Substitutions in a minibinder designed against CopZ

The target is the copper resistance protein CopZ from Paracoccus.

Target sequence: MGRALALVLLLLTGCREEQTQVVDPLPLTGAALQQVGPKAQVHLKGLEGAPLFFAQVRDAVAYSRHPDASHPVLAIWVSDMGATGATWEKPGAMNWIHAGAAHYVVGSSRRGGSGKPELVPFAQEAAARDFAAAQGGVVMDLVTIPDSAVDGAGE

Starting binder sequence: MKEAYEIVHDVEKEIAEKYPEVLDADDEFGNLIFPNIANKAYRLIKQNPDVTLEEVLERIKAKGLTEDQLEVLRELHERLREVYLEEKR

Here is the predicted structure of the unmutated complex.
Amino acid sequence: MGRALALVLLLLTGCREEQTQVVDPLPLTGAALQQVGPKAQVHLKGLEGAPLFFAQVRDAVAYSRHPDASHPVLAIWVSDMGATGATWEKPGAMNWIHAGAAHYVVGSSRRGGSGKPELVPFAQEAAARDFAAAQGGVVMDLVTIPDSAVDGAGE
Amino acid sequence: MKEAYEIVHDVEKEIAEKYPEVLDADDEFGNLIFPNIANKAYRLIKQNPDVTLEEVLERIKAKGLTEDQLEVLRELHERLREVYLEEKR
């Protein structure tokens, strides 16, 4: 009884963020986000102002397929790797496009900072096809990317 | 009516077009700090339109920003405030 009561009080205190203090659930100093390859943001309903940032697009896609039921996914931004000046080492600061509107190269020779195969998003289908011709892989829409392409995300 | 994340994205793009060198010089700033501050600032502005950038930066524990980065964030903050007040009409 006493242990359970203490745990409940700590959990309630620890789980409830102070209403006058905005606590960002993602660290602002994300060494993983400095890694190579395209990035992603997941915006959550009910957590306005606190998107989840992912260093790997594959991880954001995996998240979107099993989201926290308390906070449905509202939108996902991914890096357009076809944007002017975008490179694997520097995707660019404002190359964000809607994940559902992007064309993805799946199975290319490119690996993200985790060392795993990466999904490569493009705003333009022609750019995705050019990338696939040079680096391998198949152009897919978001909904057709197989789970096997994102299995083991976040390991 | 646009969602908050769309409004913030449009303002981010506007500001980034004015200061591409500042955002591109530091990948952590351009890809993480700038968009995080933009989203957080907009939320705080909706709660209190008089919130200052300094108050926003303190709440998110942002440190180590250069003067060029702070100038970009000042313009971002002011534009987010202006857009919020226009949307409120």

All structures and outcomes described here are computed predictions, and none has been measured experimentally.

The first variant has glutamate in place of Asp24 in helix 2 and methionine in place of Asn31 in helix 3. It is predicted to perform better against the target than the starting design. Both original residues only graze CopZ. Glu24 lies against target Gly92 and Ala93 and hydrogen-bonds to the Ala93 backbone, while Met31 reaches target Leu33, Lys39, Pro91, Gly92, Ala93 and Trp96. The binder shifts, giving up contacts at its Glu12, Leu23 and Leu32. Added nonpolar burial and the hydrogen bond may both contribute, and this variant becomes the template for further changes.

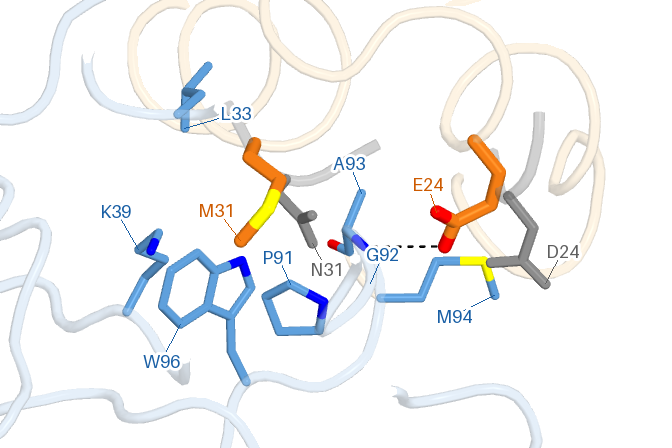
Methionine in place of Asn31 and glutamate in place of Asp24, with old side chains gray, new ones orange and target residues, including Ala93 and Trp96, blue. Only one of the repeated predictions is pictured each time, with dashes for its possible hydrogen bonds; the text follows the consensus of the predictions, so the two can differ.

With leucine in place of Met31 and glutamate in place of Leu44, both in helix 3, predicted binding holds about level. Leu31 keeps target Lys39, Ala93 and Trp96 but loses Leu33, Pro91 and Gly92, while binder Leu32 regains target Leu33. Position 44 makes no lasting contact in either form. A shorter hydrophobic side chain thus seems adequate at position 31, but the template is unchanged.

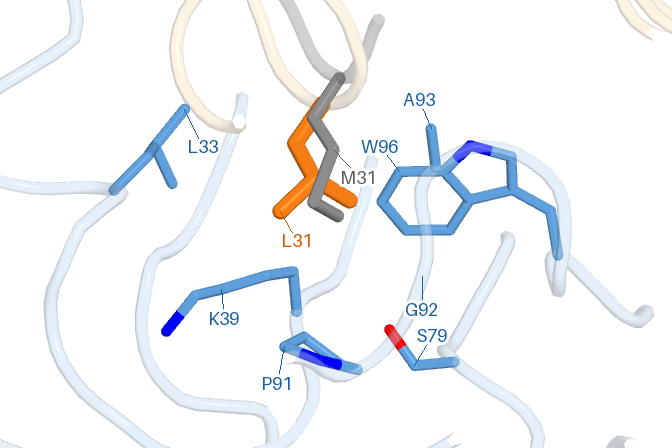
Leucine in place of Met31, with target Leu33, Lys39, Ala93 and Trp96.

When threonine is introduced in place of Arg59 in helix 4, the modelled complex is tighter. Neither side chain touches the target consistently, so the contacts do not explain the gain. Thr59 joins the template.

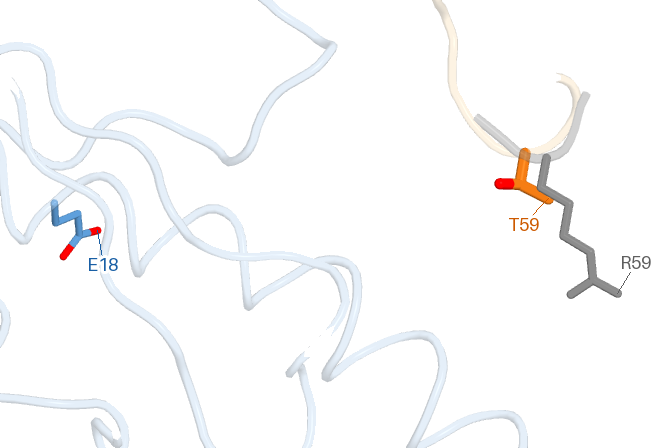
Threonine in place of Arg59, with target Glu18.

With tyrosine in place of Gly30 and methionine in place of Asn36, both in helix 3, the binder is predicted to hold the target far less firmly. In the template, Gly30 skims target Ala93 and Asn36 rests on target Phe53. The variant cannot be placed reliably on CopZ, leaving its contacts unknown. Crowding by the larger side chains is one possible cause, and neither change is kept.

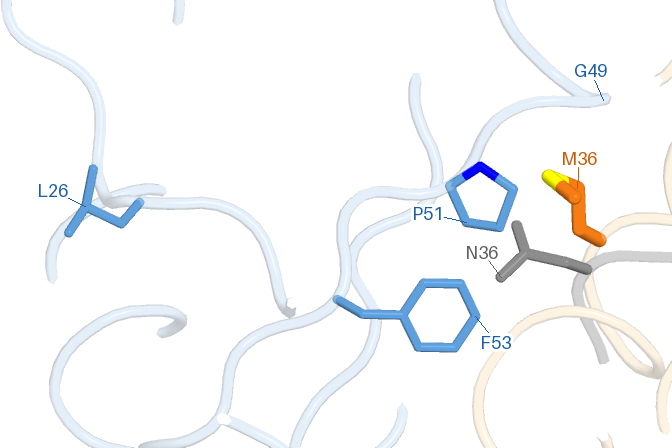
Methionine in place of Asn36, with target Leu26, Pro51 and Phe53.

One would expect the variant with threonine in place of His9 in helix 1 and arginine in place of Lys40 in helix 3 to bind much more weakly than the template. His9 touches target Trp77 and Trp96, whereas Thr9 reaches only Trp77. Arg40 hydrogen-bonds to the backbone of target Gly49, which Lys40 only brushes. Binder Phe34 also replaces Pro20 against target Met94, and binder Asn36 leaves target Phe53. Losing a flat ring beside the tryptophans may outweigh the new bond. The template stands.

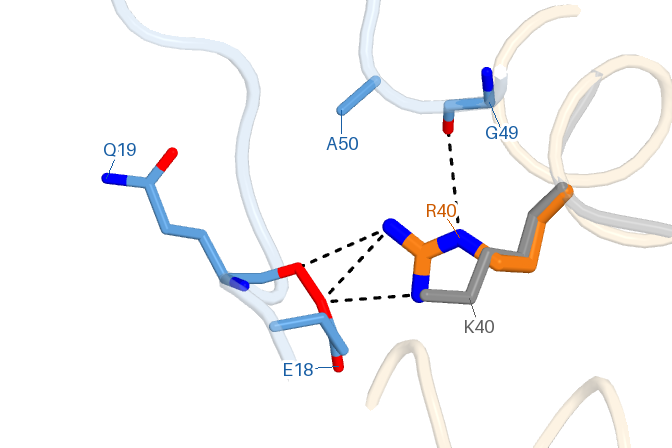
Arginine in place of Lys40, with the old binder overlaid on the new pose and target Gly49 and Ala50 shown.

Calculations indicate that isoleucine in place of Ala16 in helix 1, together with glutamine in place of Met31, strongly disfavors complex formation. Residue 16 touches target Met94 in both forms, although other binder contacts there rearrange. Gln31 keeps target Leu33, Gly92 and Ala93 but loses Lys39, Pro91 and Trp96. A polar amide probably suits this largely nonpolar site poorly, though the bulkier Ile16 may share responsibility. Both changes are dropped.

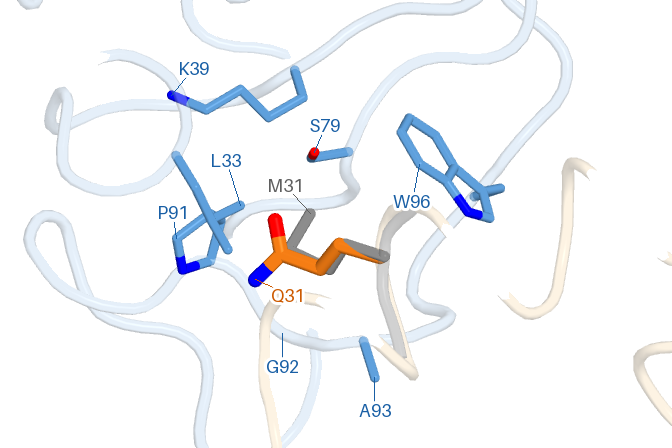
Glutamine in place of Met31, with target Lys39, Pro91, Ala93 and Trp96.

The form with methionine in place of Leu32 in helix 3 and tyrosine in place of Lys61 in a loop is predicted to perform worse than the template. Leu32 sits against target Leu33 and Phe53, and Met32 exchanges both for target Leu28. Position 61 has no steady partner before or after. Branched leucine may fit this hydrophobic patch better than a linear chain, and the template is retained.

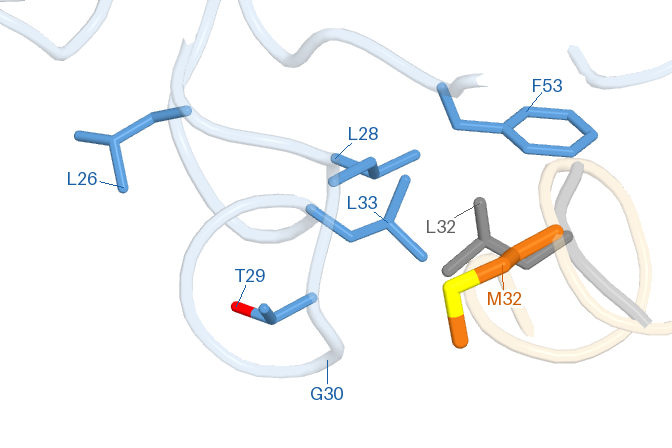
Methionine in place of Leu32, with target Leu28, Leu33 and Phe53.

With serine in place of Leu32 and methionine in place of Lys61, computed binding worsens. Ser32 touches target Leu28 and hydrogen-bonds to its backbone but loses Leu33 and Phe53, while Met61 stays off the interface. New contacts from binder Leu23, Glu28 and Asn36 apparently do not compensate. Both replacements of Leu32 lose the same partners, suggesting that these matter, although both variants also remove Lys61. Neither change is adopted.

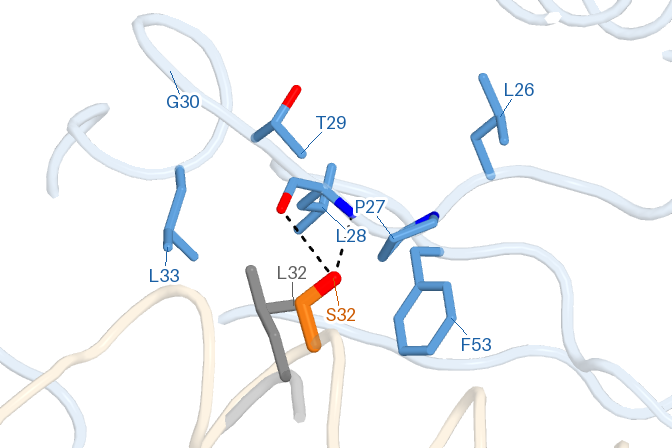
Serine in place of Leu32, with target Pro27, Leu28, Leu33 and Phe53.

When methionine is introduced in place of Leu23 in helix 2 and asparagine in place of Glu28 in helix 3, the predicted complex is tighter. Marginal contacts become closer ones at both positions, with Met23 settling on target Ala93 and Met94 and Asn28 on target Leu33. Methionine's longer reach and the removal of a charge beside a leucine could each help. Both changes enter the template.

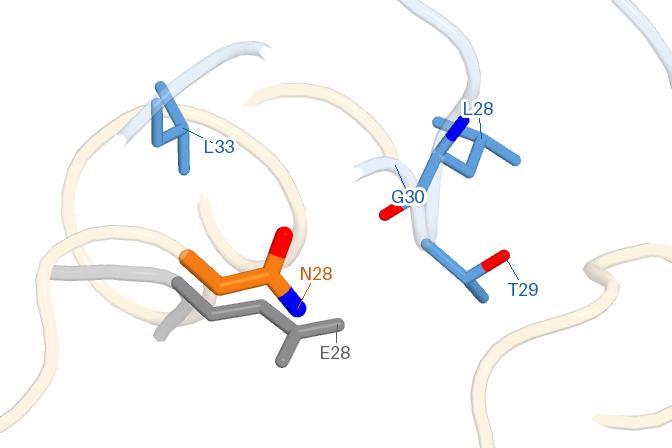
Asparagine in place of Glu28, with target Thr29, Gly30 and Leu33.

With glutamate in place of Ala16 and aspartate in place of Asn39 in helix 3, the modelled binder holds the target much less firmly. Residue 16 still meets target Met94, and residue 39 still meets target Gly49 and Pro51. However, the binder moves, its Met31 gaining target Leu33 while its Asn36 and Arg43 lose target Phe53 and Gly49, respectively. Each change sets a carboxylate against uncharged residues, where shedding water is likely to be costly. Neither is carried forward.

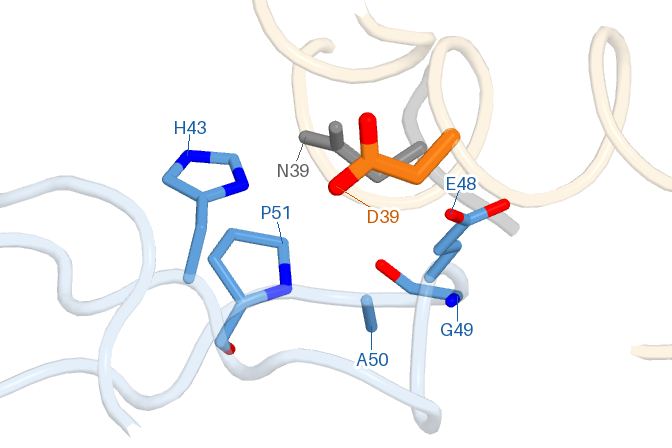
Aspartate in place of Asn39, with target Glu48, Gly49 and Pro51.

One would expect the variant with asparagine back in place of Met31 to bind far more weakly than the template. Met31 nestles among target Lys39, Pro91, Gly92, Ala93 and Trp96, whereas Asn31 makes only glancing contacts. The binder shifts, and its Met23 loses target Met94. This single change isolates the value of Met31, probably the filling of a site that a short polar side chain leaves open. Methionine stays.

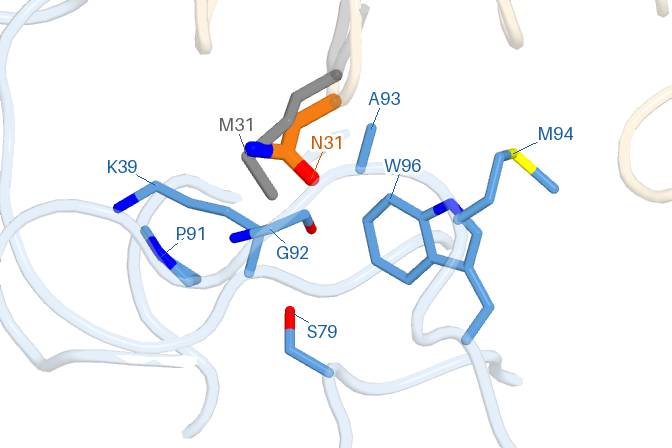
Asparagine in place of Met31, with target Lys39, Pro91, Gly92, Ala93 and Trp96.

Calculations indicate that asparagine in place of Asp27 in helix 3, combined with methionine in place of Ile60 in a loop, disfavors complex formation. Asp27 forms a salt bridge with target Lys90, while neutral Asn27 merely grazes target Leu33. Residue 60 trades a faint contact with target Leu28 for a closer one with Leu26. The lost charge pair is a plausible cause, and the template is unchanged.

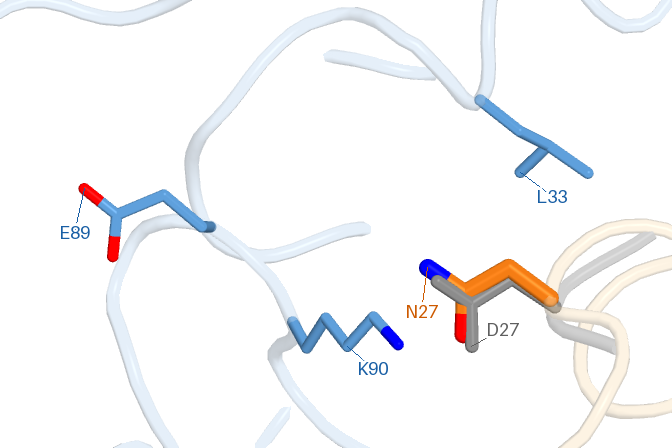
Asparagine in place of Asp27, with target Leu33, Glu89 and Lys90.

The form with serine in place of Pro35 and aspartate in place of Asn39, both in helix 3, is predicted to perform far worse than the template. Pro35 lies on target Phe53, whereas Ser35 hydrogen-bonds to target Gln41. Asp39 stays beside target Gly49 and Pro51. As in the earlier Asp39 variant, the binder shifts and its Asn36 and Arg43 lose target Phe53 and Gly49. The recurrence points to aspartate, perhaps repelled by target Glu48, though it is not tested alone. Both changes are discarded.

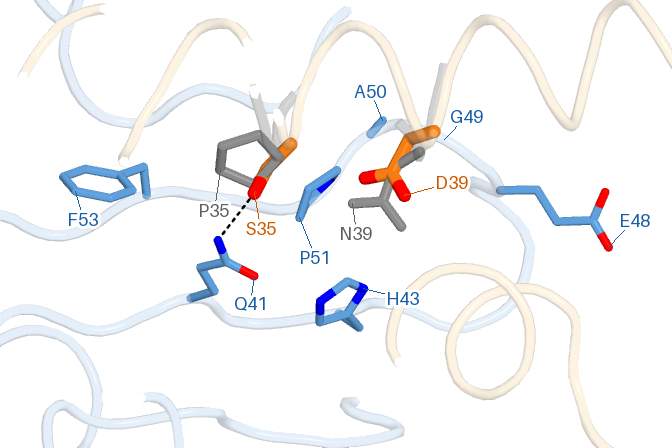
Aspartate in place of Asn39 and serine in place of Pro35, with target Gln41, Glu48, Pro51 and Phe53.

With tyrosine in place of Met23 and methionine in place of Glu24, predicted binding worsens sharply. Tyr23 keeps target Ala93 and Met94 and adds a hydrogen bond to the Ala93 backbone. Met24 moves to target Met94, abandoning the contacts of Glu24 with Gly92 and Ala93, including its backbone hydrogen bond. This target loop may accommodate the bulky ring poorly or depend on the grip of Glu24. The template keeps both of its residues.

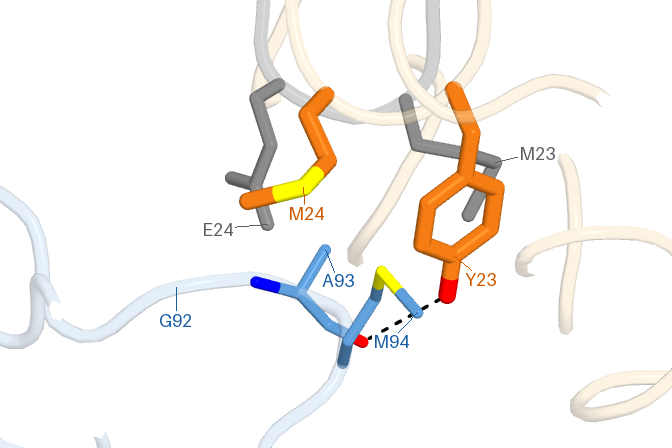
Tyrosine in place of Met23 and methionine in place of Glu24, with target Gly92, Ala93 and Met94.

When isoleucine is introduced in place of Tyr5 and aspartate in place of Glu17, both in helix 1, the computed complex is much weaker. Like Tyr5, Ile5 touches target His43, Leu74, Ala75 and Trp77, and residue 17 remains at the fringe of target Met94. Yet the binder repositions, with its Pro35 and Asn36 leaving target Phe53 and its Met31 trading target Gly92 for Phe53. The smaller isoleucine may reach the same partners only by displacing helix 3. Neither change is kept.

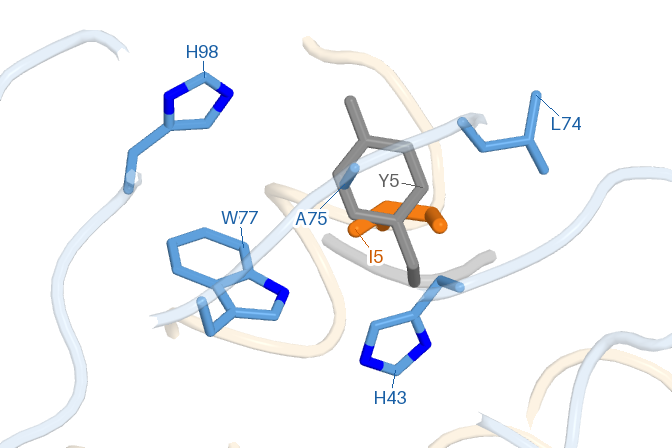
Isoleucine in place of Tyr5, with target His43, Leu74, Ala75 and Trp77.

The best design is therefore the template carrying Met23, Glu24, Asn28, Met31 and Thr59. It is predicted to bind far better than the starting design, and its interface is modelled with confidence.

Final binder sequence: MKEAYEIVHDVEKEIAEKYPEVMEADDNFGMLIFPNIANKAYRLIKQNPDVTLEEVLETIKAKGLTEDQLEVLRELHERLREVYLEEKR

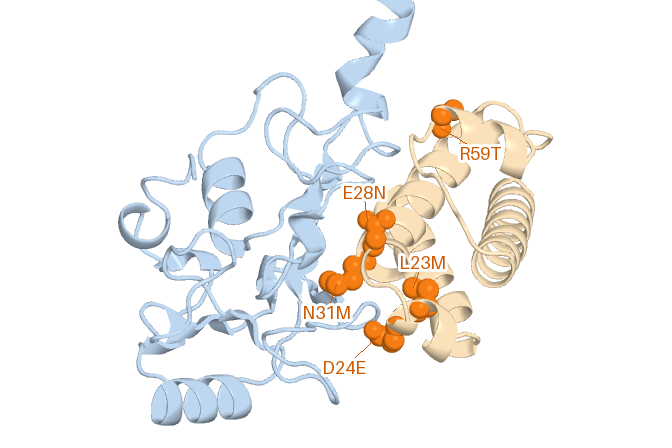
The whole final complex, with the target pale blue, the binder pale orange and side chains that differ from the start as orange spheres.

The predictions most clearly favor a sizeable hydrophobic side chain at binder position 31, methionine or apparently leucine, against target Lys39, Ala93 and Trp96. They also favor threonine at position 59, for no reason evident at the interface. The other preferences rest on paired changes and are less certain. Binder Met23 and Glu24 offer flexible nonpolar contact and a backbone hydrogen bond to the target loop from Gly92 to Met94, and an acidic residue 27 pairs with target Lys90. A neutral residue 28, branched Leu32 and compact Pro35 and Asn36 cover target Leu33 and Phe53, while aromatic rings at binder positions 5 and 9 meet target Trp77. The predictions argue against polar amides at binder position 31, negative charge at 39, added bulk at 16, 30 or 36, and giving up nonpolar contact to gain a hydrogen bond.